An exposed tryptophan, set on a helix among small polar residues and lysines, was the most distinctive feature of the site studied here. The target was a BON domain-containing protein from Enterobacterales, and the binder was a 63-residue minibinder. All structures and outcomes described below were computed, not measured.

Target sequence: AKVDGSELVYNEVRQGTPIDLGTASKDAWITTKVRSKLLTSDAVKSANIKVITENGEIFLLGVVTRQEGAAAAKVASETDGAKKVTTAFTWLN

Starting design: MKKINFREFLEKIEEFQEEIEKMADEMRSGGGFSREEFKKTLEKFFEEGDEELAEAEEADEES

The tryptophan is target W29. Around it lie target S25, K26, A28, T32, K33, S36 and K37, with L39, T40 and D42 towards one end of the site. The binder covered this surface with two helices. In the starting design, helix 1 placed F9, I13 and F16 against W29, while helix 2 added F46 there, R35 beside D42, and D50 and E57 beside K33 and K26. Each design below was compared with the baseline, meaning the best design so far.

## Design 1: R35->E + F38->Y

Both replacements were in binder helix 2. R35 formed a salt bridge with target D42 and a hydrogen bond to the backbone of T40; F38 packed on target L39 and T40. The pair was predicted to be neutral, and the baseline was kept. E35 still touched T40 but now sat near D42, a like charge, while Y38 gained a hydrogen bond to the backbone of S36. The contacts do not show why losing the salt bridge cost so little.

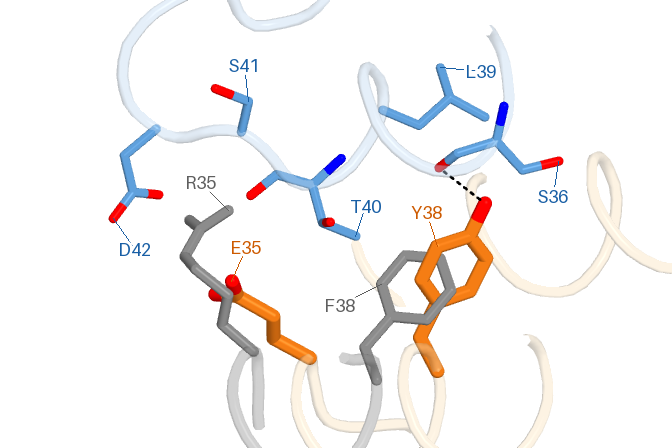
Close-up of R35->E + F38->Y near target S36, L39, T40, S41 and D42, with old side chains gray, new ones orange and target residues blue. Each close-up shows one of several predicted models, with close polar atoms joined by dashes; the text goes by what most predictions agree on, which may be fewer bonds.

## Design 2: F38->M + L53->Y

F38 again covered target L39 and T40, and L53, further along helix 2, lay against target K26. This design scored level with the baseline, which stayed in place. M38 kept both of the old contacts. Y53 reached S25 as well as K26 and hydrogen-bonded to the backbone of G22, but binder E57 lost its salt bridge with K26. That exchange may explain the absence of a net gain.

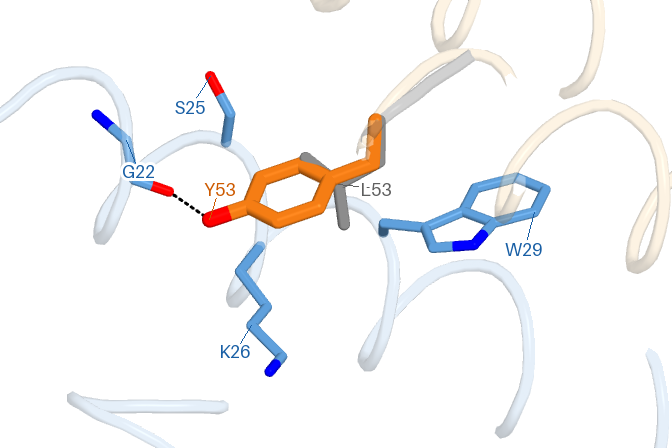
Close-up of L53->Y near target G22, S25, K26 and W29.

## Design 3: F9->L + I13->E

These helix 1 residues both faced the tryptophan: F9 packed on target S25 and W29, I13 on A28 and W29. The replacements were predicted to destabilize the complex strongly, and neither was carried forward. L9 held no steady contact, and E13 kept only A28. A likely reason is that a smaller side chain and a charged one replaced greasy cover over W29, though the two effects were not separated.

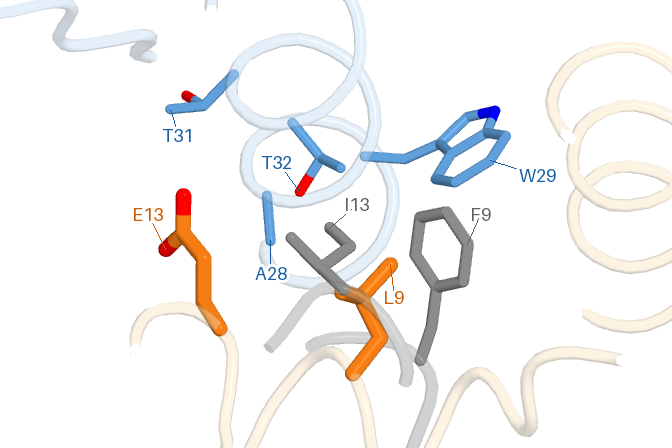
Close-up of F9->L + I13->E near target A28, W29, T31 and T32, with the old binder laid onto the new pose.

## Design 4: F6->L + F45->L

F6, near the start of helix 1, packed on target L21, G22 and S25. F45, in helix 2, only grazed W29. Together the replacements were predicted to be tolerated, with no clear change, so the baseline stood. L6 touched L21 alone, consistent with its smaller size, and L45 still grazed W29. The narrower contact at position 6 carried no visible predicted penalty.

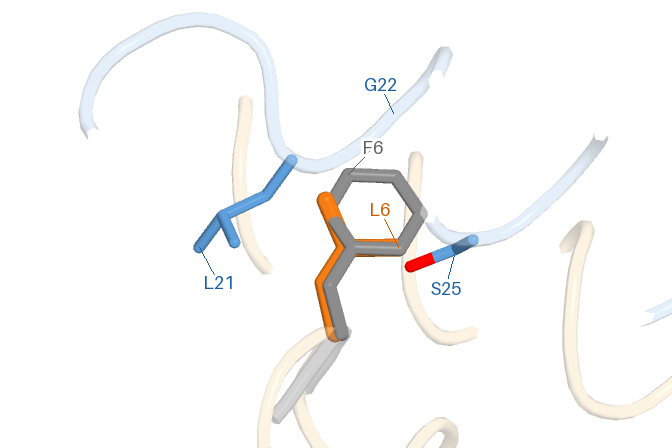
Close-up of F6->L near target L21, G22 and S25.

## Design 5: F38->L + F46->W

F38 packed on target L39 and T40; F46 spread over W29, K33, S36 and K37. The predicted effect was close to nil, and the baseline did not change. L38 held the same two residues. W46 gave up W29 but gained a hydrogen bond to S36, which may have offset the loss.

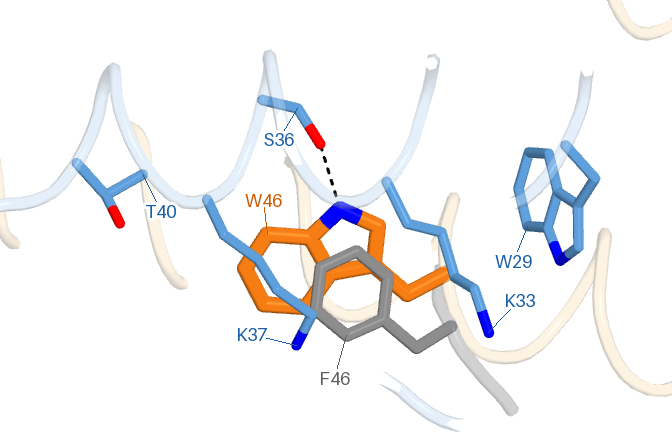
Close-up of F46->W near target W29, K33, S36, K37 and T40.

## Design 6: K39->E + F45->M

K39 packed on target T40, and F45 lightly touched W29. This design scored about the same as the baseline and was not carried forward. E39 still packed on T40 and M45 still brushed W29, so reversing the charge at position 39 left its one contact intact. T40 is uncharged, which probably made either charge acceptable there.

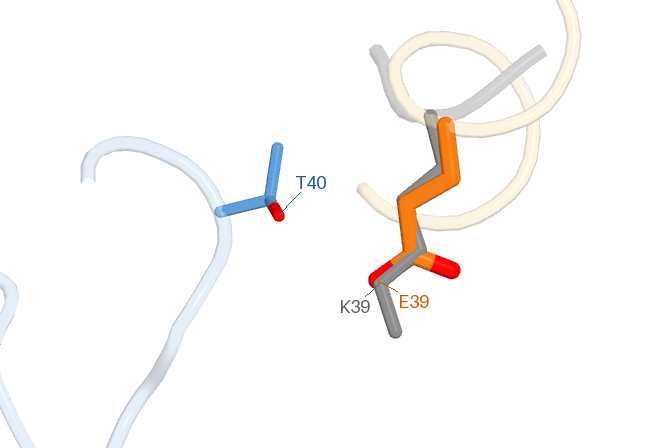
Close-up of K39->E near target T40.

## Design 7: E37->D + F46->Y

E37 had no steady target contact, whereas F46 packed on target W29, K33, S36 and K37. The pair was predicted to be beneficial, and both replacements entered the baseline. D37 remained without contact. Y46 packed on K33 and K37 and hydrogen-bonded to S36, though it no longer packed on W29. Tyrosine probably suited this polar patch by keeping a ring while adding a hydroxyl, but E37->D was not tested apart from it.

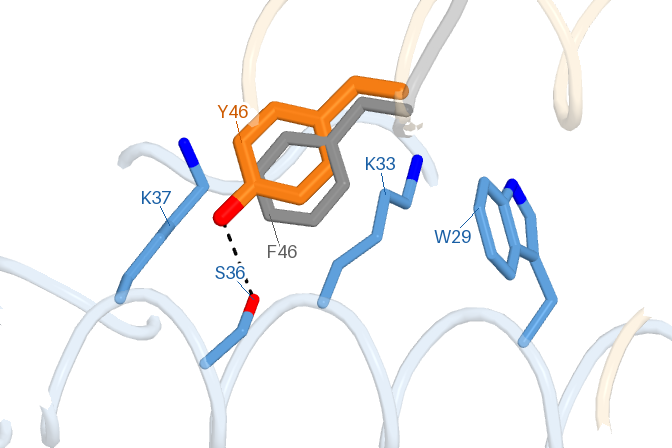
Close-up of F46->Y near target W29, K33, S36 and K37.

## Design 8: Y46->E + L53->D

Y46 packed on target K33 and K37 and hydrogen-bonded to S36; L53 packed on K26. The replacements were predicted to be severely damaging, and the baseline was retained. Each new acid did find a lysine, E46 pairing with K37 and D53 with K26. Those salt bridges apparently did not repay the lost ring and greasy bulk.

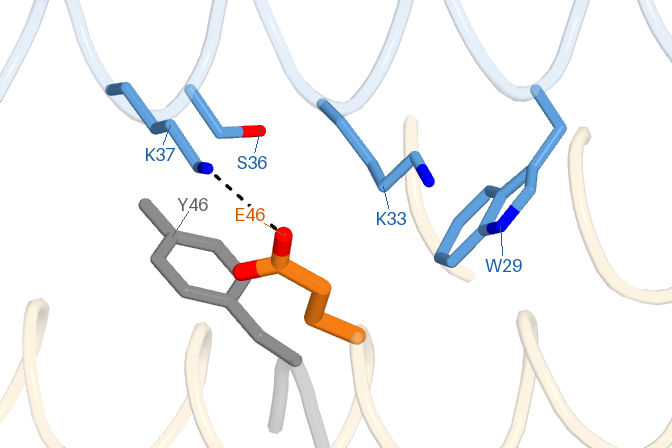
Close-up of Y46->E near target W29, K33, S36 and K37.

## Design 9: F38->Y + Y46->M

F38 packed on target L39 and T40, and Y46 had the contacts just described. This design scored below the baseline, so neither replacement was kept. Y38 held L39 and T40 and added a hydrogen bond to the backbone of S36. M46 still packed on K33 and K37 but, lacking a hydroxyl, lost its bond to S36, a plausible source of the setback.

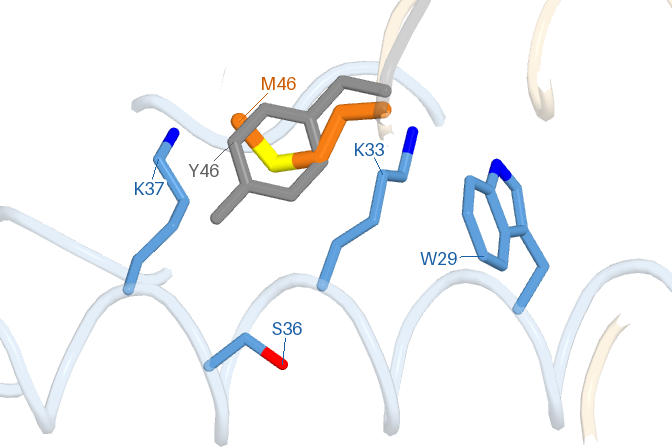
Close-up of Y46->M near target W29, K33, S36 and K37.

## Design 10: M1->S + I13->V

M1, in the loop before helix 1, had no steady target contact; I13 packed on target A28 and W29. The predicted effect was positive, and both replacements joined the baseline. S1 stayed clear of the target, and V13 touched the same two residues as before. The contacts therefore do not explain the gain, nor say which replacement produced it.

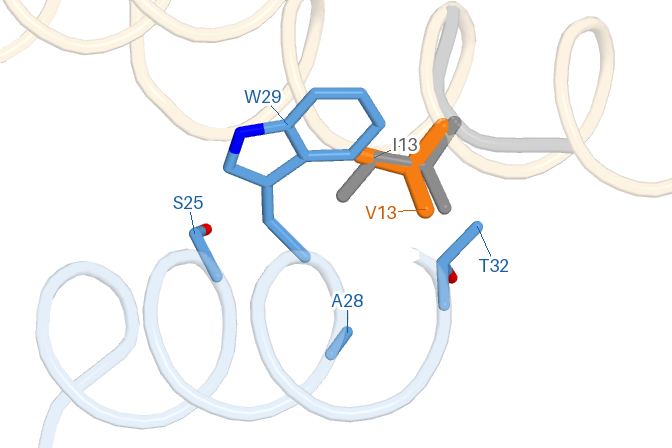
Close-up of I13->V near target S25, A28, W29 and T32.

## Design 11: K39->H + Y46->F

K39 packed on target T40, while Y46 touched K33 and K37 and hydrogen-bonded to S36. The pair was predicted to be deleterious, and the baseline was unchanged. H39 merely grazed T40. F46 packed on W29, K33, S36 and K37 but had no hydroxyl to bond S36, and V13 lost its contact with W29. Either replacement could have contributed.

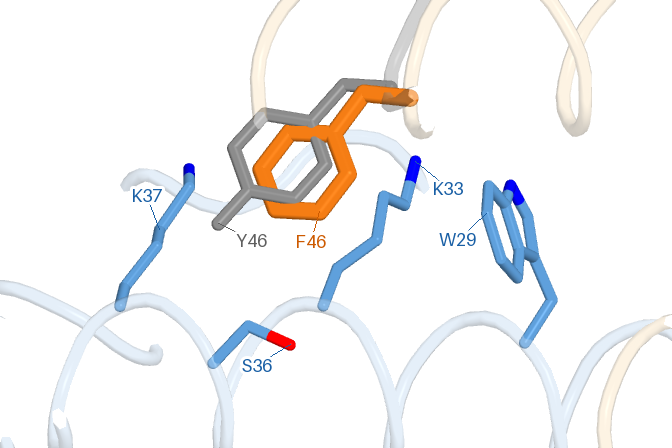
Close-up of Y46->F near target W29, K33, S36 and K37.

## Design 12: R35->T + G49->A

Binder R35 packed on target T40 and paired with D42, although target K45 lay close by with a like charge. G49 barely met W29. The predicted effect was negative, and the baseline was kept. T35 still packed on T40 but could not pair with D42; A49 now packed on W29. The missing salt bridge may have mattered, yet R35->E also lacked it and was neutral alongside F38->Y, so the cause is uncertain.

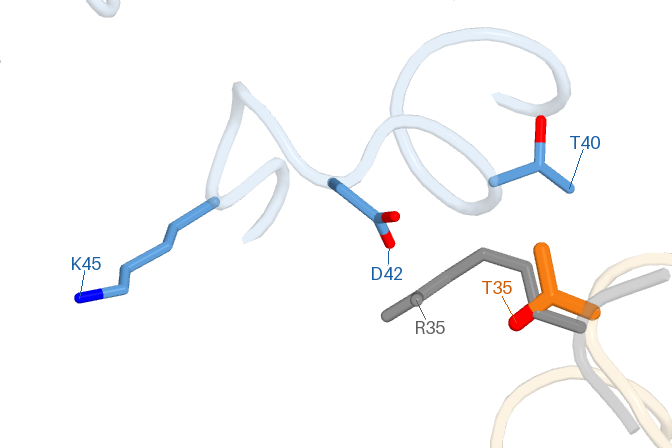
Close-up of R35->T near target T40, D42 and K45.

## Design 13: G49->P + E57->M

G49 lay within helix 2, lightly touching target W29, and E57 formed a salt bridge with K26. This design scored far below the baseline and was set aside. The model gave no reliable placement for either new residue, so no contacts can be read from it. Proline commonly disrupts helices, which is a likely cause, but E57->M was not isolated.

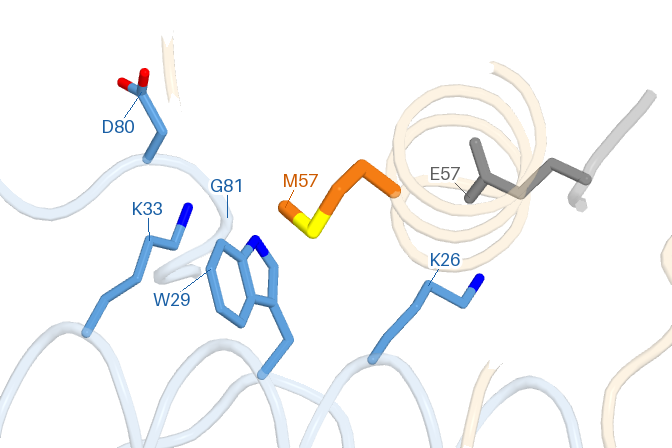
Close-up of E57->M near target K26, W29, K33, D80 and G81, with the variant laid onto the earlier design's pose.

## Design 14: F16->Y + I20->F

F16 packed on target W29, and I20, one helix turn further on, packed on S36. The replacements were predicted to stabilize the complex, and both were carried forward. Y16 stayed on W29, while F20 covered T32 as well as S36. Binder A24 also gained contact with L39, and E57 with K26. The larger ring at position 20 may have helped by covering more surface.

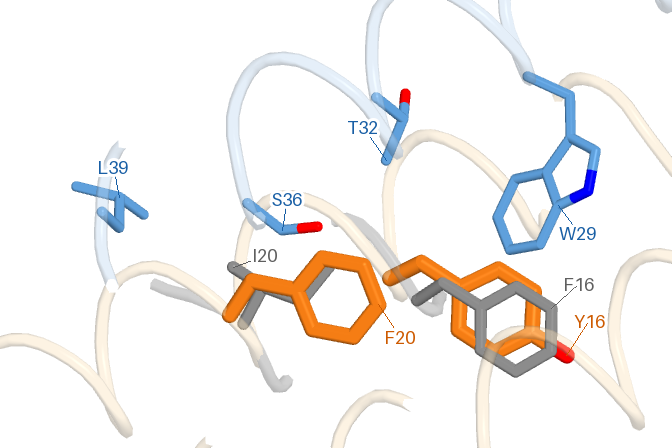
Close-up of F16->Y + I20->F near target W29, T32, S36 and L39.

## Design 15: E21->D + L42->F

E21 only skimmed target L39, and L42 packed on S36. The pair was predicted to be highly deleterious, leaving the baseline as it was. D21 formed a salt bridge with target R35, and F42 reached T32 and S36. However, F20 left T32, A24 left L39, and binder R35 lost its packing on D42. The bulkier F42 may have crowded its neighbours.

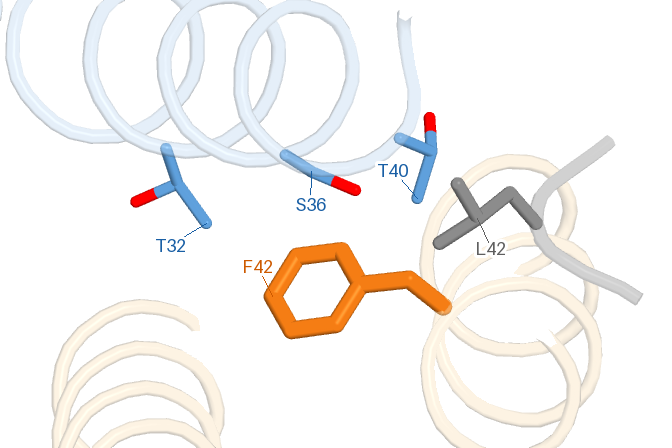
Close-up of L42->F near target T32, S36 and T40.

## Design 16: V13->I + F20->I

V13 packed on target A28, and F20 on T32 and S36. The predicted change was negligible, and the baseline stayed. I13 touched both A28 and W29, whereas I20 kept only S36. A little more greasy surface at one position may have balanced a little less at the other.

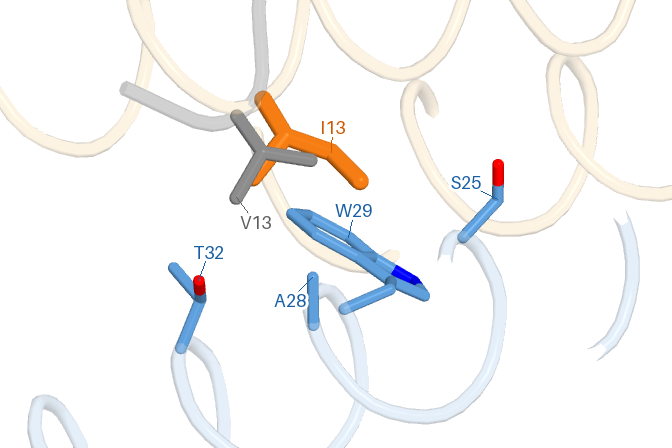
Close-up of V13->I near target S25, A28, W29 and T32.

## Design 17: F38->W + L42->Q

F38 packed on target L39 and T40, L42 on S36. Together the replacements were predicted to be disadvantageous, and they were not carried forward. W38 kept T40 but lost L39, and Q42 exchanged packing for a hydrogen bond to the backbone of S36. Binder R35 and K39 also lost their packing on T40. The bulk of tryptophan may have disturbed this end of the interface.

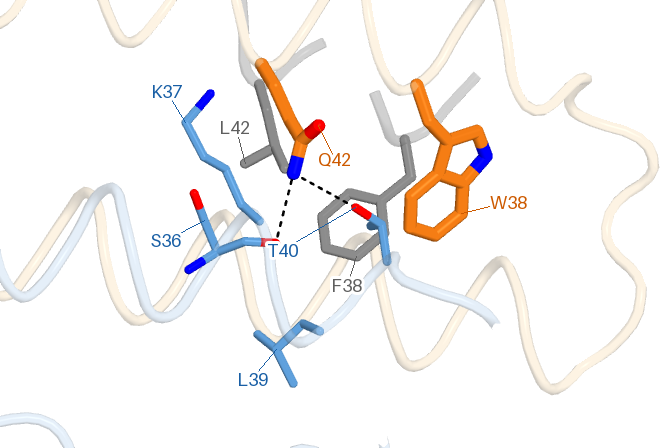
Close-up of F38->W + L42->Q near target S36, K37, L39 and T40.

## Design 18: Y16->Q + E43->M

Y16 packed on target W29, and E43 brushed K37. This design was predicted to destabilize the complex by a wide margin, and the baseline was retained. Neither Q16 nor M43 held a steady contact, and F9 lost its packing on S25. Removing an aromatic ring from W29 is the likeliest reason, although E43->M was changed at the same time.

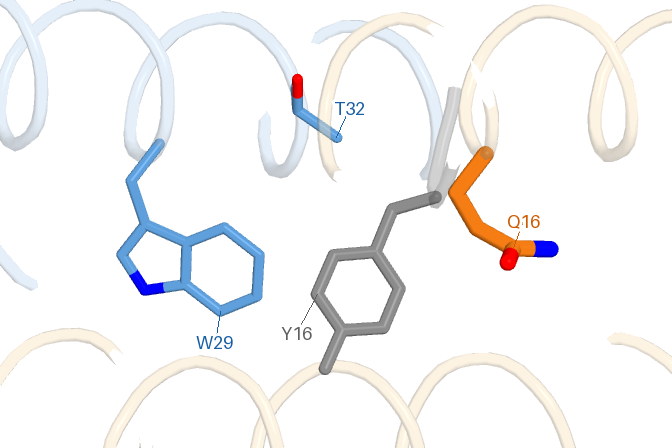
Close-up of Y16->Q near target W29 and T32.

## The final design

The best design was the baseline left by design 14. It carried M1->S, I13->V, F16->Y, I20->F, E37->D and F46->Y, and was predicted to be far better than the starting design.

Final design: SKKINFREFLEKVEEYQEEFEKMADEMRSGGGFSREDFKKTLEKFYEEGDEELAEAEEADEES

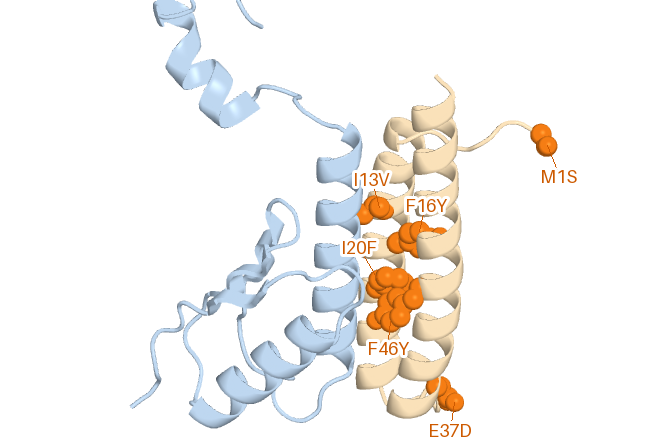
The whole final complex, with the target pale blue, the binder pale orange and the side chains that differ from the start shown as orange spheres.

## What this target wants from a binder

The predictions favor greasy and aromatic cover over target W29 and its neighbours. Position 16 suited phenylalanine or tyrosine, position 13 valine or isoleucine, and position 20 phenylalanine or isoleucine; F9 belongs to the same surface. Glutamate at 13 and glutamine at 16 both appeared in designs with large predicted losses.

Position 46, between target K33, S36 and K37, favored tyrosine, a ring with a hydroxyl. Phenylalanine, methionine and glutamate there all came with setbacks, though each had a partner replacement. Next to it, L42 is best left alone, since neither a larger nor a more polar side chain helped.

Position 38 needs moderate greasy bulk against L39 and T40: leucine and methionine were tolerated, while tryptophan came with a loss. Position 53 accepted leucine or tyrosine, but aspartate appeared in a strongly damaging pair. Arginine at 35 can pair with D42, although its importance remains unsettled. D50 and E57 match K33 and K26, but D50 was never varied and E57 only alongside a proline.

The predictions advise against proline within helix 2, and against trading packing for new charge pairs. Because replacements came in pairs, these preferences are leads to test, not settled rules.